# A nanobody against a phosphoesterase

The starting design was a 122-residue nanobody, modelled against a phosphoesterase sequence that may represent one domain of the protein.

Target sequence: MLLGILSDTHNELARTRVAVEVLRQAGVEALIHCGDLASTPILEICACLPLWFVFGNHDADSASELKIAAAELHVTCLGWGDVILLGGRKLGVVHGHLTLDIKRISRGTPEVLFCGHSHLAGELTIDGLRRINPGALHRAAKFTVAVFETTNSHVQWLEIPRS

Starting nanobody: QVQLQESGGGLVQPGGSLTLSCAASGYKDSVILMGWFRQAPGKENEGVAAIWVTDGIATYADSVKGRFTISRDNAKDTVYLRMNSLKPEDTAIYYCASLGFNRERLEVSFYWGQGTQVTVSS

Predicted starting complex, target first:
Amino acid sequence: MLLGILSDTHNELARTRVAVEVLRQAGVEALIHCGDLASTPILEICACLPLWFVFGNHDADSASELKIAAAELHVTCLGWGDVILLGGRKLGVVHGHLTLDIKRISRGTPEVLFCGHSHLAGELTIDGLRRINPGALHRAAKFTVAVFETTNSHVQWLEIPRS
Amino acid sequence: QVQLQESGGGLVQPGGSLTLSCAASGYKDSVILMGWFRQAPGKENEGVAAIWVTDGIATYADSVKGRFTISRDNAKDTVYLRMNSLKPEDTAIYYCASLGFNRERLEVSFYWGQGTQVTVSS
């Protein structure tokens, strides 16, 4: 199963639309958004595919609105983080701005942790847990998303044009 | 090789109309977005209009809203810019552009044409 991973869209509507369209055309079957959306139009753009999302540090004031929109759009709000079973993989999703949330999700023993917040695309293993950050679509040197293949746990990053 | 060929530029009086066209060829995989930008003498490029290939939703710069219309002919891989109520400040070289995606390489690429001159003058 091919997953599209994105984060830190910060209401960049046009850039998010490009990113989601690129992910769809790459053959992505579902989306994970690692937080800092930061508005309901972002959910509307992402809802063209099955979507799981978490709140980031900039989503707190909109959390109730985002939950309502998620129900209307039939997408899955994971609150401040959760562990999900998707494509036969146990996957953690958290924004990463609070250490307690990272610790809570890590105790669920996910195989991979998807996170955002830092706006830095990449992969890092901490205490045997693989953490994948898709990068950001806002305030970054390069804008990126990630493609994750659940059958082999391979990840690739895609650069999204600034304009 | 993706190639974009603009046509339809020329000299027109203020208040006049002109339609630009852009024929696209050589796409291997997919096109995400097609559009127009312009460059007036001594100025930076300005996005004018764009159209999403999948659903045909169009976007416009504030300076051209209500006067310009972008459309696409899927059968011919051609994008059009109908420009009405032209003003001297619309004088520029108009470039067709597209955003393409190569699925095998997971790469997004930006393509543009050679440009066509539009001059709005008495």
């Amino acid at each position: 199963m091919l997953l599209g991973i994105l984060s830190d869209t910060h209401n960049e509507l046009a850039r998010t639309r490009v990113a989601v369209e690129v992910l769809r055309q790459a053959g992505v079957e579902a989306l994970i958004h690692c937080g800092d959306l930061a508005s309901t139009p972002i959910l509307e753009i992402c809802a063209c595919l099955p979507l799981w999302f978490v709140f980031g540090n900039h989503d707190a004031d909109s959390a109730s609105e985002l939950k309502i929109a998620a129900a209307e759009l039939h997408v899955t709000c994971l609150g401040w983080g959760d562990v999900i079973l998707l494509g036969g993989r146990k996957l953690g999703v958290v924004h990463g701005h609070l250490t307690l949330d990272i610790k809570r999700i890590s105790r669920g023993t996910p195989e991979v942790l998807f996170c955002g917040h830092s706006h830095l695309a990449g992969e890092l293993t901490i205490d045997g847990l693989r953490r994948i950050n898709p990068g950001a679509l806002h305030r970054a040197a390069k804008f990126t998303v990630a493609v994750f293949e659940t059958t082999n746990s391979h990840v690739q990053w895609l650069e999204i044009p600034r304009s | 090789q993706v190639q974009l060929q603009e046509s339809g530029g020329g000299l027109v009086q203020p208040g006049g109309s002109l339609t630009l066209s852009c024929a696209a060829s050589g796409y291997k995989d997919s096109v995400i977005l097609m559009g127009w930008f312009r460059q007036a003498p001594g100025k930076e490029n300005e996005g004018v209009a764009a159209i999403w290939v999948t659903d045909g939703i169009a976007t416009y710069a504030d300076s051209v809203k209500g006067r310009f219309t972008i459309s696409r002919d899927n059968a011919k891989d051609t994008v059009y810019l109908r420009m009405n109520s032209l003003k001297p400040e619309d004088t520029a070289i108009y470039y067709c552009a597209s955003l393409g995606f190569n699925r095998e390489r997971l790469e997004v690429s930006f393509y543009w044409g050679q440009g066509t001159q539009v001059t709005v003058s008495s």

Residues are numbered sequentially along each chain, without an antibody numbering scheme. All structures and binding effects here were computed, and none has been tested by experiment.

The nanobody's three binding loops, the CDRs, sat across a target helix and the neighboring strands. In CDR1, S30 hydrogen-bonded to target Q25, and I32 lay against target E21 and V22. In CDR2, W52 covered target R17 and V18, while D55 formed a salt bridge with that arginine.

In CDR3, L99 met target V18, and F101 rested on target V22, Q25, A26 and L158. R103 hydrogen-bonded to the backbone of target A26. L106 lay over target Q156 and L158, and V108 touched target V22 and P161.

Each design below was built from, and compared with, the best one up to that point, called the working design. All mutations were in the nanobody.

## Design 1: F to W at position 101, R to N at position 103

Predicted affinity fell. In CDR3, W101 kept the phenylalanine's partners, but the shorter N103 lost the hydrogen bond to target A26. Nearby, L106 came away from target L158, and V108 from target V22. Either the lost bond or a loop shifted by the larger ring could account for the result.

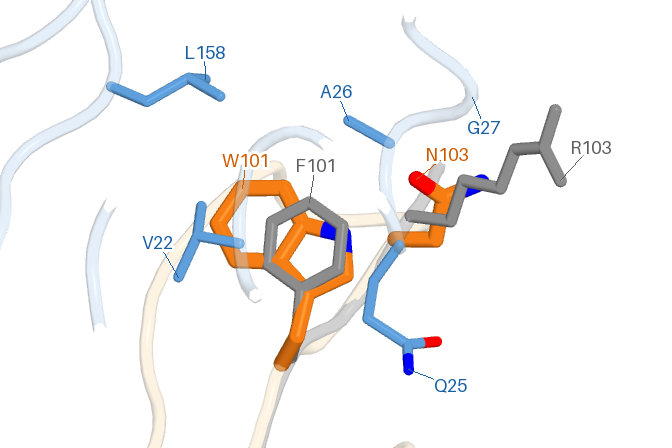
F to W at position 101 and R to N at position 103, with old side chains gray, new ones orange, and target V22, Q25, A26, G27 and L158 blue. Here and below, any dashes link polar atoms that lie close in one sampled model; the text goes by what most predictions agree on, which may be fewer bonds.

## Design 2: S to Y at position 30, V to S at 31, F to W at 101, R to F at 103

Computed binding dropped sharply, and the nanobody could not be placed reliably. V31 had made no lasting contact, but S30 and R103 had hydrogen-bonded to target Q25 and A26. Crowding that end of the helix with large rings may have been the problem.

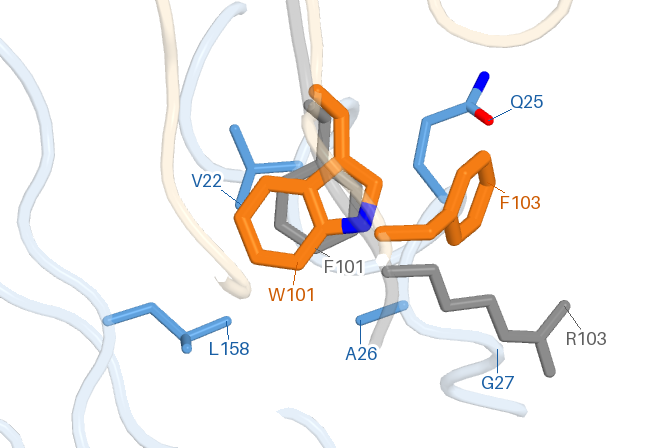
F to W at position 101 and R to F at position 103, with target V22, Q25, A26, G27 and L158.

## Design 3: I to L at position 57, F to Y at 101, R to K at 103, V to P at 108

This set was expected to hurt badly, and it yielded no trustworthy complex. I57 had only grazed target R17, whereas the other positions anchored CDR3. Proline restricts the backbone, and tyrosine brings a hydroxyl to a largely nonpolar site, but neither effect was isolated.

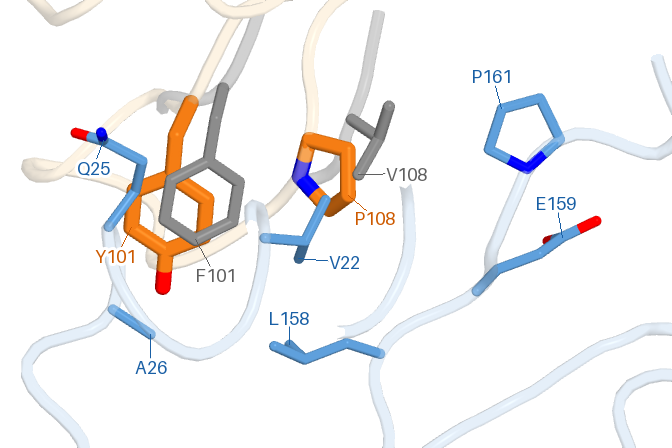
F to Y at position 101 and V to P at position 108, with target V22, Q25, A26, L158, E159 and P161.

## Design 4: D to P at position 29, E to T at position 107

Predicted affinity held about level, and the starting nanobody remained the working design. Position 29 in CDR1 stayed clear of the target, while position 107 in CDR3 lost only a faint touch on target L158. Nanobody F110 picked up target S163 without evident benefit.

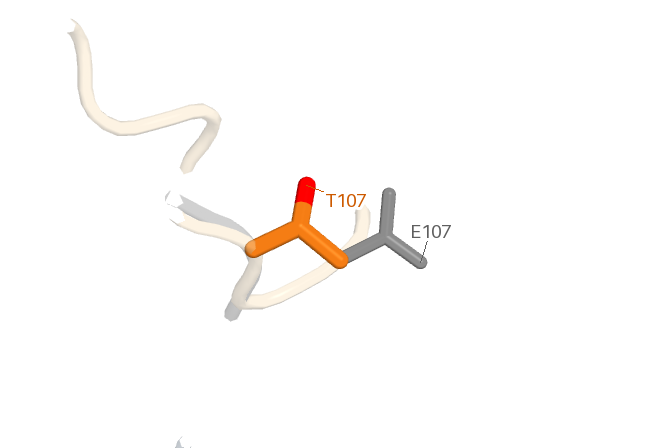
E to T at position 107, with no target residue close enough to draw.

## Design 5: S to L at position 30, F to L at 101, R to M at 103, L to Q at 106

The result was a large predicted loss, with no dependable binding geometry. The new side chains could not replace the hydrogen bonds of S30 and R103. A smaller residue at 101 and a polar one at 106 may also have covered target L158 poorly.

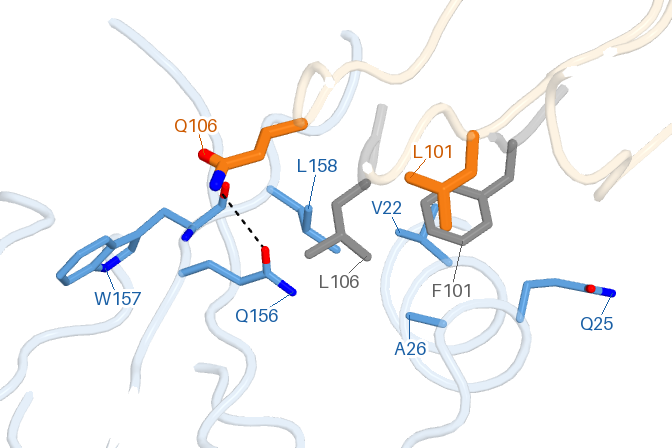
F to L at position 101 and L to Q at position 106, with target V22, Q25, A26, Q156, W157 and L158.

## Design 6: T to V at position 54, I to F at 57, L to F at 106, F to W at 110

Predicted affinity rose, making this the working design. In CDR2, two glancing contacts became firm: V54 settled against target E21, and F57 against target R17. Both of these charged residues have nonpolar stems, and arginine can also stack with an aromatic ring.

In CDR3, F106 kept target Q156 and L158 and extended to V147. W110 reached target P161, which the phenylalanine had not held, and proline makes a good partner for an aromatic face. Elsewhere, I32 gained target Q25 and R103 loosened from target A26. Broader nonpolar contact probably helped, though no single mutation can take the credit.

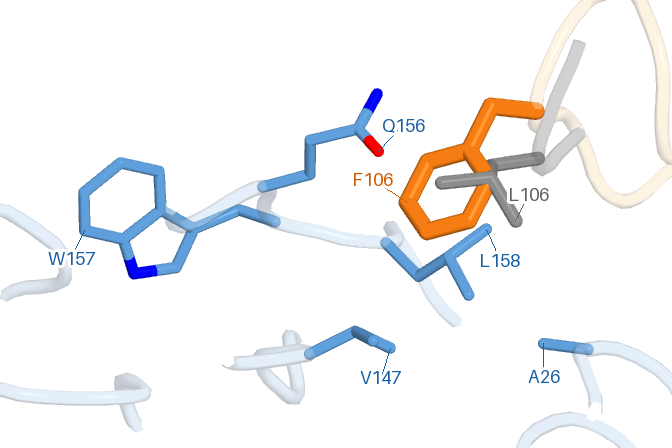
L to F at position 106, with target A26, V147, Q156, W157 and L158.

## Design 7: I to V at position 32, W to Q at 52, L to K at 99, F to D at 106

Computed binding went down steeply, leaving the placement uncertain. L99 had touched target V18, and F106 had covered target V147 and L158, so charges at these positions probably met an unsuitable surface. V32 and Q52 also offered the helix less nonpolar bulk.

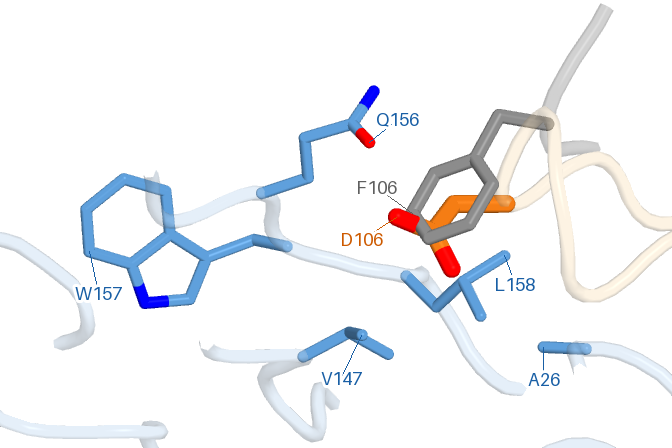
F to D at position 106, with the variant laid onto the earlier design's pose beside target A26, V147, Q156, W157 and L158.

## Design 8: I to S at position 32, V to D at 54, D to E at 55, F to I at 101

A heavy predicted loss followed, again without a credible complex. I32 and V54 had both leaned on target E21, which an aspartate at 54 might repel. The set also lengthened the salt-bridge partner of target R17 and removed the ring at 101, so the cause remained open.

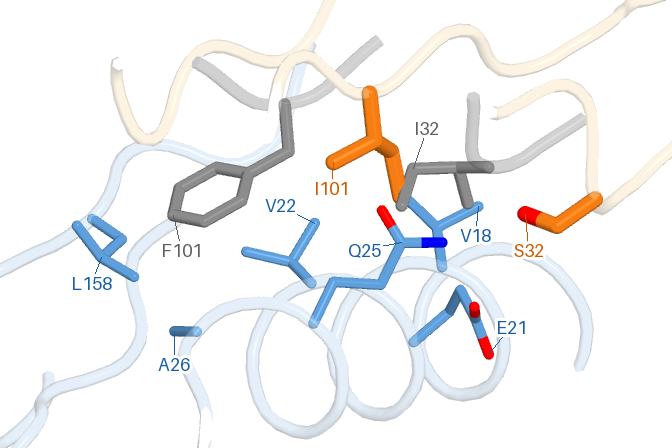
F to I at position 101 and I to S at position 32, with target V18, E21, V22, Q25, A26 and L158.

## Design 9: W to L at position 52, E to T at position 107

This pair was expected to help and was carried forward. W52 had covered target R17 and V18, whereas L52 only brushed R17 and E21. Nanobody L33 took up target V18 as L99 left it, and F101 lost target V22.

T107 skimmed target L158 as the glutamate had. Its presence in the neutral design 4 hinted that position 52 mattered more, but the contacts did not clearly explain the predicted gain.

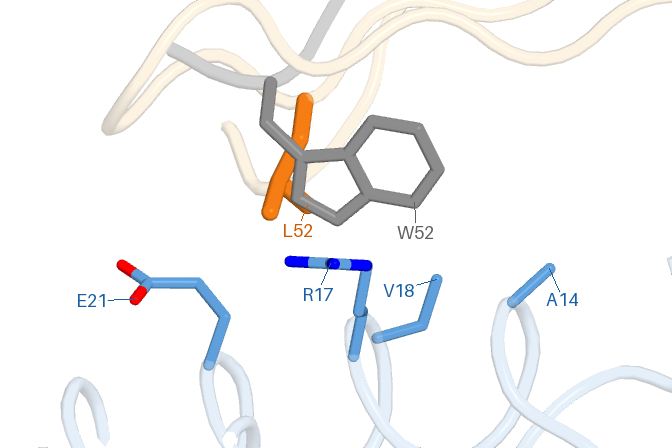
W to L at position 52, with target A14, R17, V18 and E21.

## Design 10: D to G at position 29, E to R at position 104

Computed binding was essentially unchanged, so design 9 stayed. G29 gave up a marginal touch on target Q25, and L33 slipped off target V18. Position 104 in CDR3 stayed off the target, which probably explains why its charge reversal was tolerated.

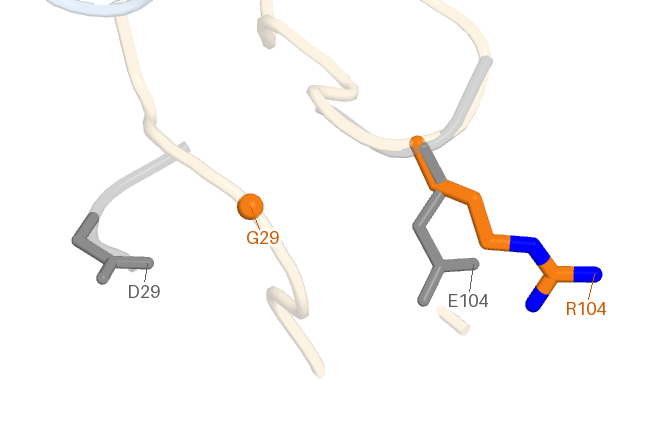
D to G at position 29 and E to R at position 104, with the old binder laid onto the new pose and no target residue close enough to draw.

## Design 11: I to K at position 32, L to M at 33, L to Y at 52, F to W at 106

Predicted affinity fell a long way. I32 had nestled against target E21, V22 and Q25, but K32 lost V22 and only grazed the others. V54 also left target E21, and W110 left target P161.

M33 kept target V18, L99 regained it, and Y52 met target R17. W106 lost target A26 but hydrogen-bonded to the backbone of target W157. These contacts apparently could not offset the lost packing.

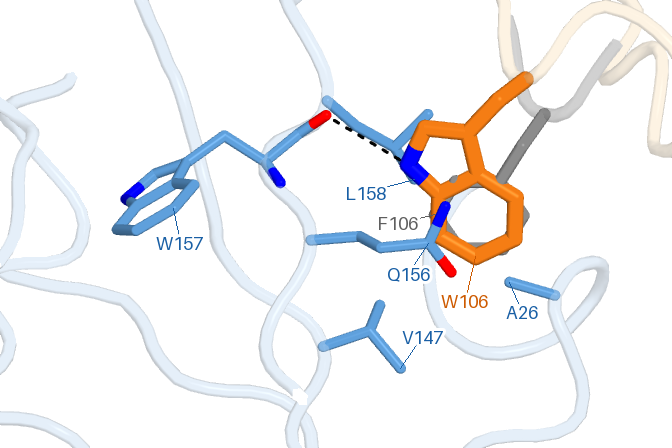
F to W at position 106, with target A26, V147, Q156, W157 and L158.

## Design 12: I to A at position 32, F to N at 106, V to M at 108, W to R at 110

These mutations were expected to hurt severely. A32 retained only target E21, and R110 scarcely reached target P161. N106 traded the ring's broad coverage for hydrogen bonds to target Q156, while M108 kept target V22 but exchanged P161 for L158.

Nanobody V31 gained a backbone hydrogen bond to target Q25, and F57 reached target A14. Even so, the new polar bonds seemed a poor substitute for buried nonpolar surface.

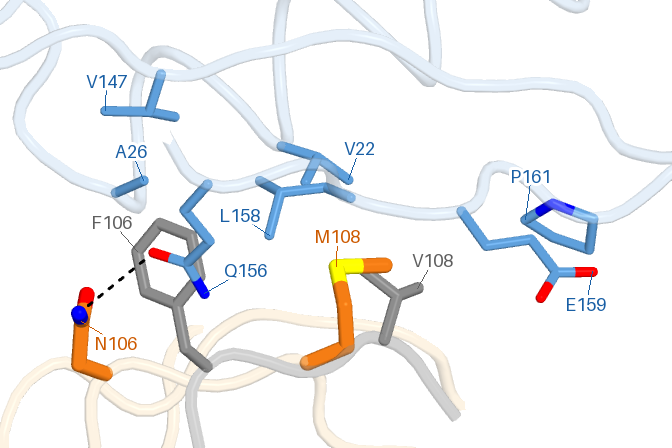
F to N at position 106 and V to M at position 108, with target V22, A26, V147, Q156, L158, E159 and P161.

## Design 13: L to N at position 52, V to I at position 108

Computed binding went down markedly. N52 lost the light touch on target R17 and still grazed E21. Like the earlier methionine, I108 kept target V22 but moved from P161 to L158. Extra bulk at 108 or polarity at 52 may have been costly, though such small contact changes hardly explained so large a drop.

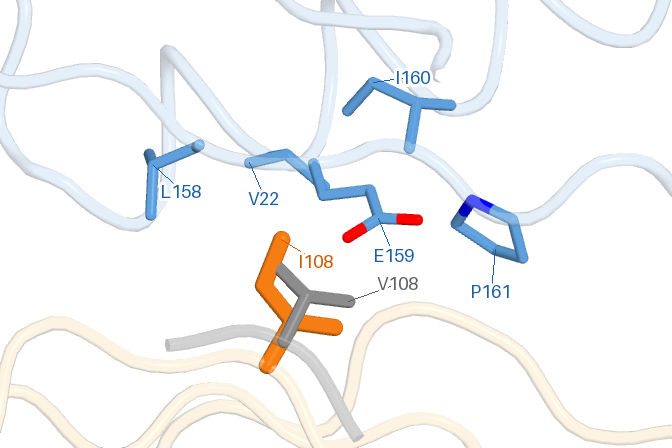
V to I at position 108, with target V22, L158, E159, I160 and P161.

## Design 14: F to Y at position 57, F to M at position 101

Predicted affinity scarcely moved, and design 9 was kept. Y57 still lay against target R17, and M101 retained target Q25, A26 and L158, although I32 lost target Q25. Flexible, nonpolar methionine could apparently fill the space of the ring.

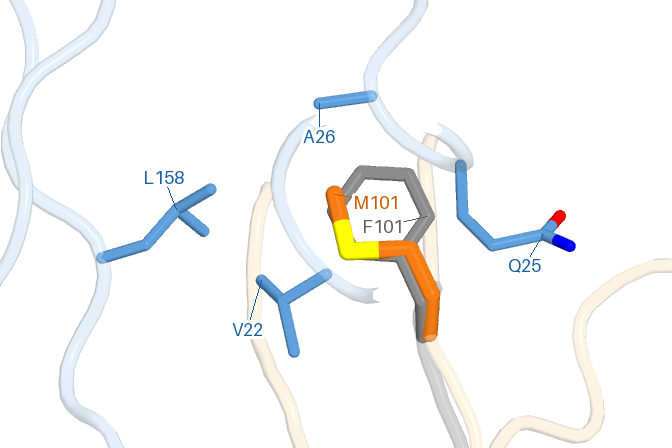
F to M at position 101, with target V22, Q25, A26 and L158.

## Design 15: D to P at position 29, S to G at 30, M to T at 34, S to E at 109

This combination gave a predicted gain and became the working design. P29 lost the aspartate's faint contact with target Q25. S30 had already lost its hydrogen bond, and G30 merely brushed that glutamine, while I32 withdrew from it. Positions 34 in CDR1 and 109 in CDR3 stayed off the target. The contacts did not explain the outcome, though proline and glycine may have reshaped CDR1.

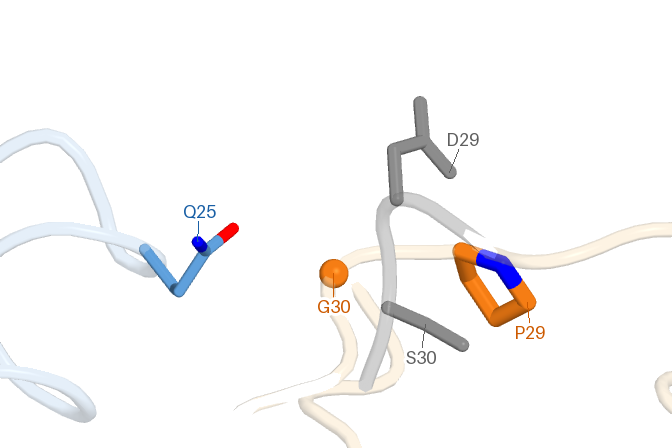
S to G at position 30 and D to P at position 29, with target Q25.

## The resulting nanobody

Design 15 was the best overall, combining its own mutations with those of designs 6 and 9. Its interface was modelled with confidence, and its predicted binding was far stronger than at the start.

Final nanobody: QVQLQESGGGLVQPGGSLTLSCAASGYKPGVILTGWFRQAPGKENEGVAAILVVDGFATYADSVKGRFTISRDNAKDTVYLRMNSLKPEDTAIYYCASLGFNRERFTVEWYWGQGTQVTVSS

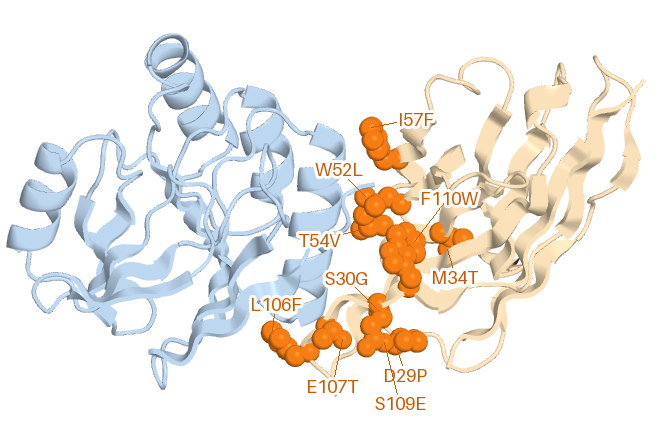
The whole final complex, with the target pale blue, the nanobody pale orange, and side chains that differ from the start as orange spheres.

## What this target wants from a binder

The predictions favored broad nonpolar coverage of the helix and adjoining strands. Along the helix, that meant nanobody I32 against target E21 and V22, and V54 against E21. Target R17 was met by the D55 salt bridge and an aromatic ring, F or Y, at 57. Leucine was favored at 52 despite little direct contact.

In CDR3, the favored side chains were F or M at 101, over target Q25, A26 and L158, and F at 106, over target A26, V147, Q156 and L158. A compact V108 met target V22, while L99 and W110 finished against target P161.

The predictions disfavored designs with polar or charged residues at 32, 52, 54, 99, 106 or 110, a smaller side chain at 32, or a larger one at 108, even when new hydrogen bonds formed. Positions 29, 104 and 107 were more forgiving. Because mutations always came in groups, these preferences remain inferences about each position.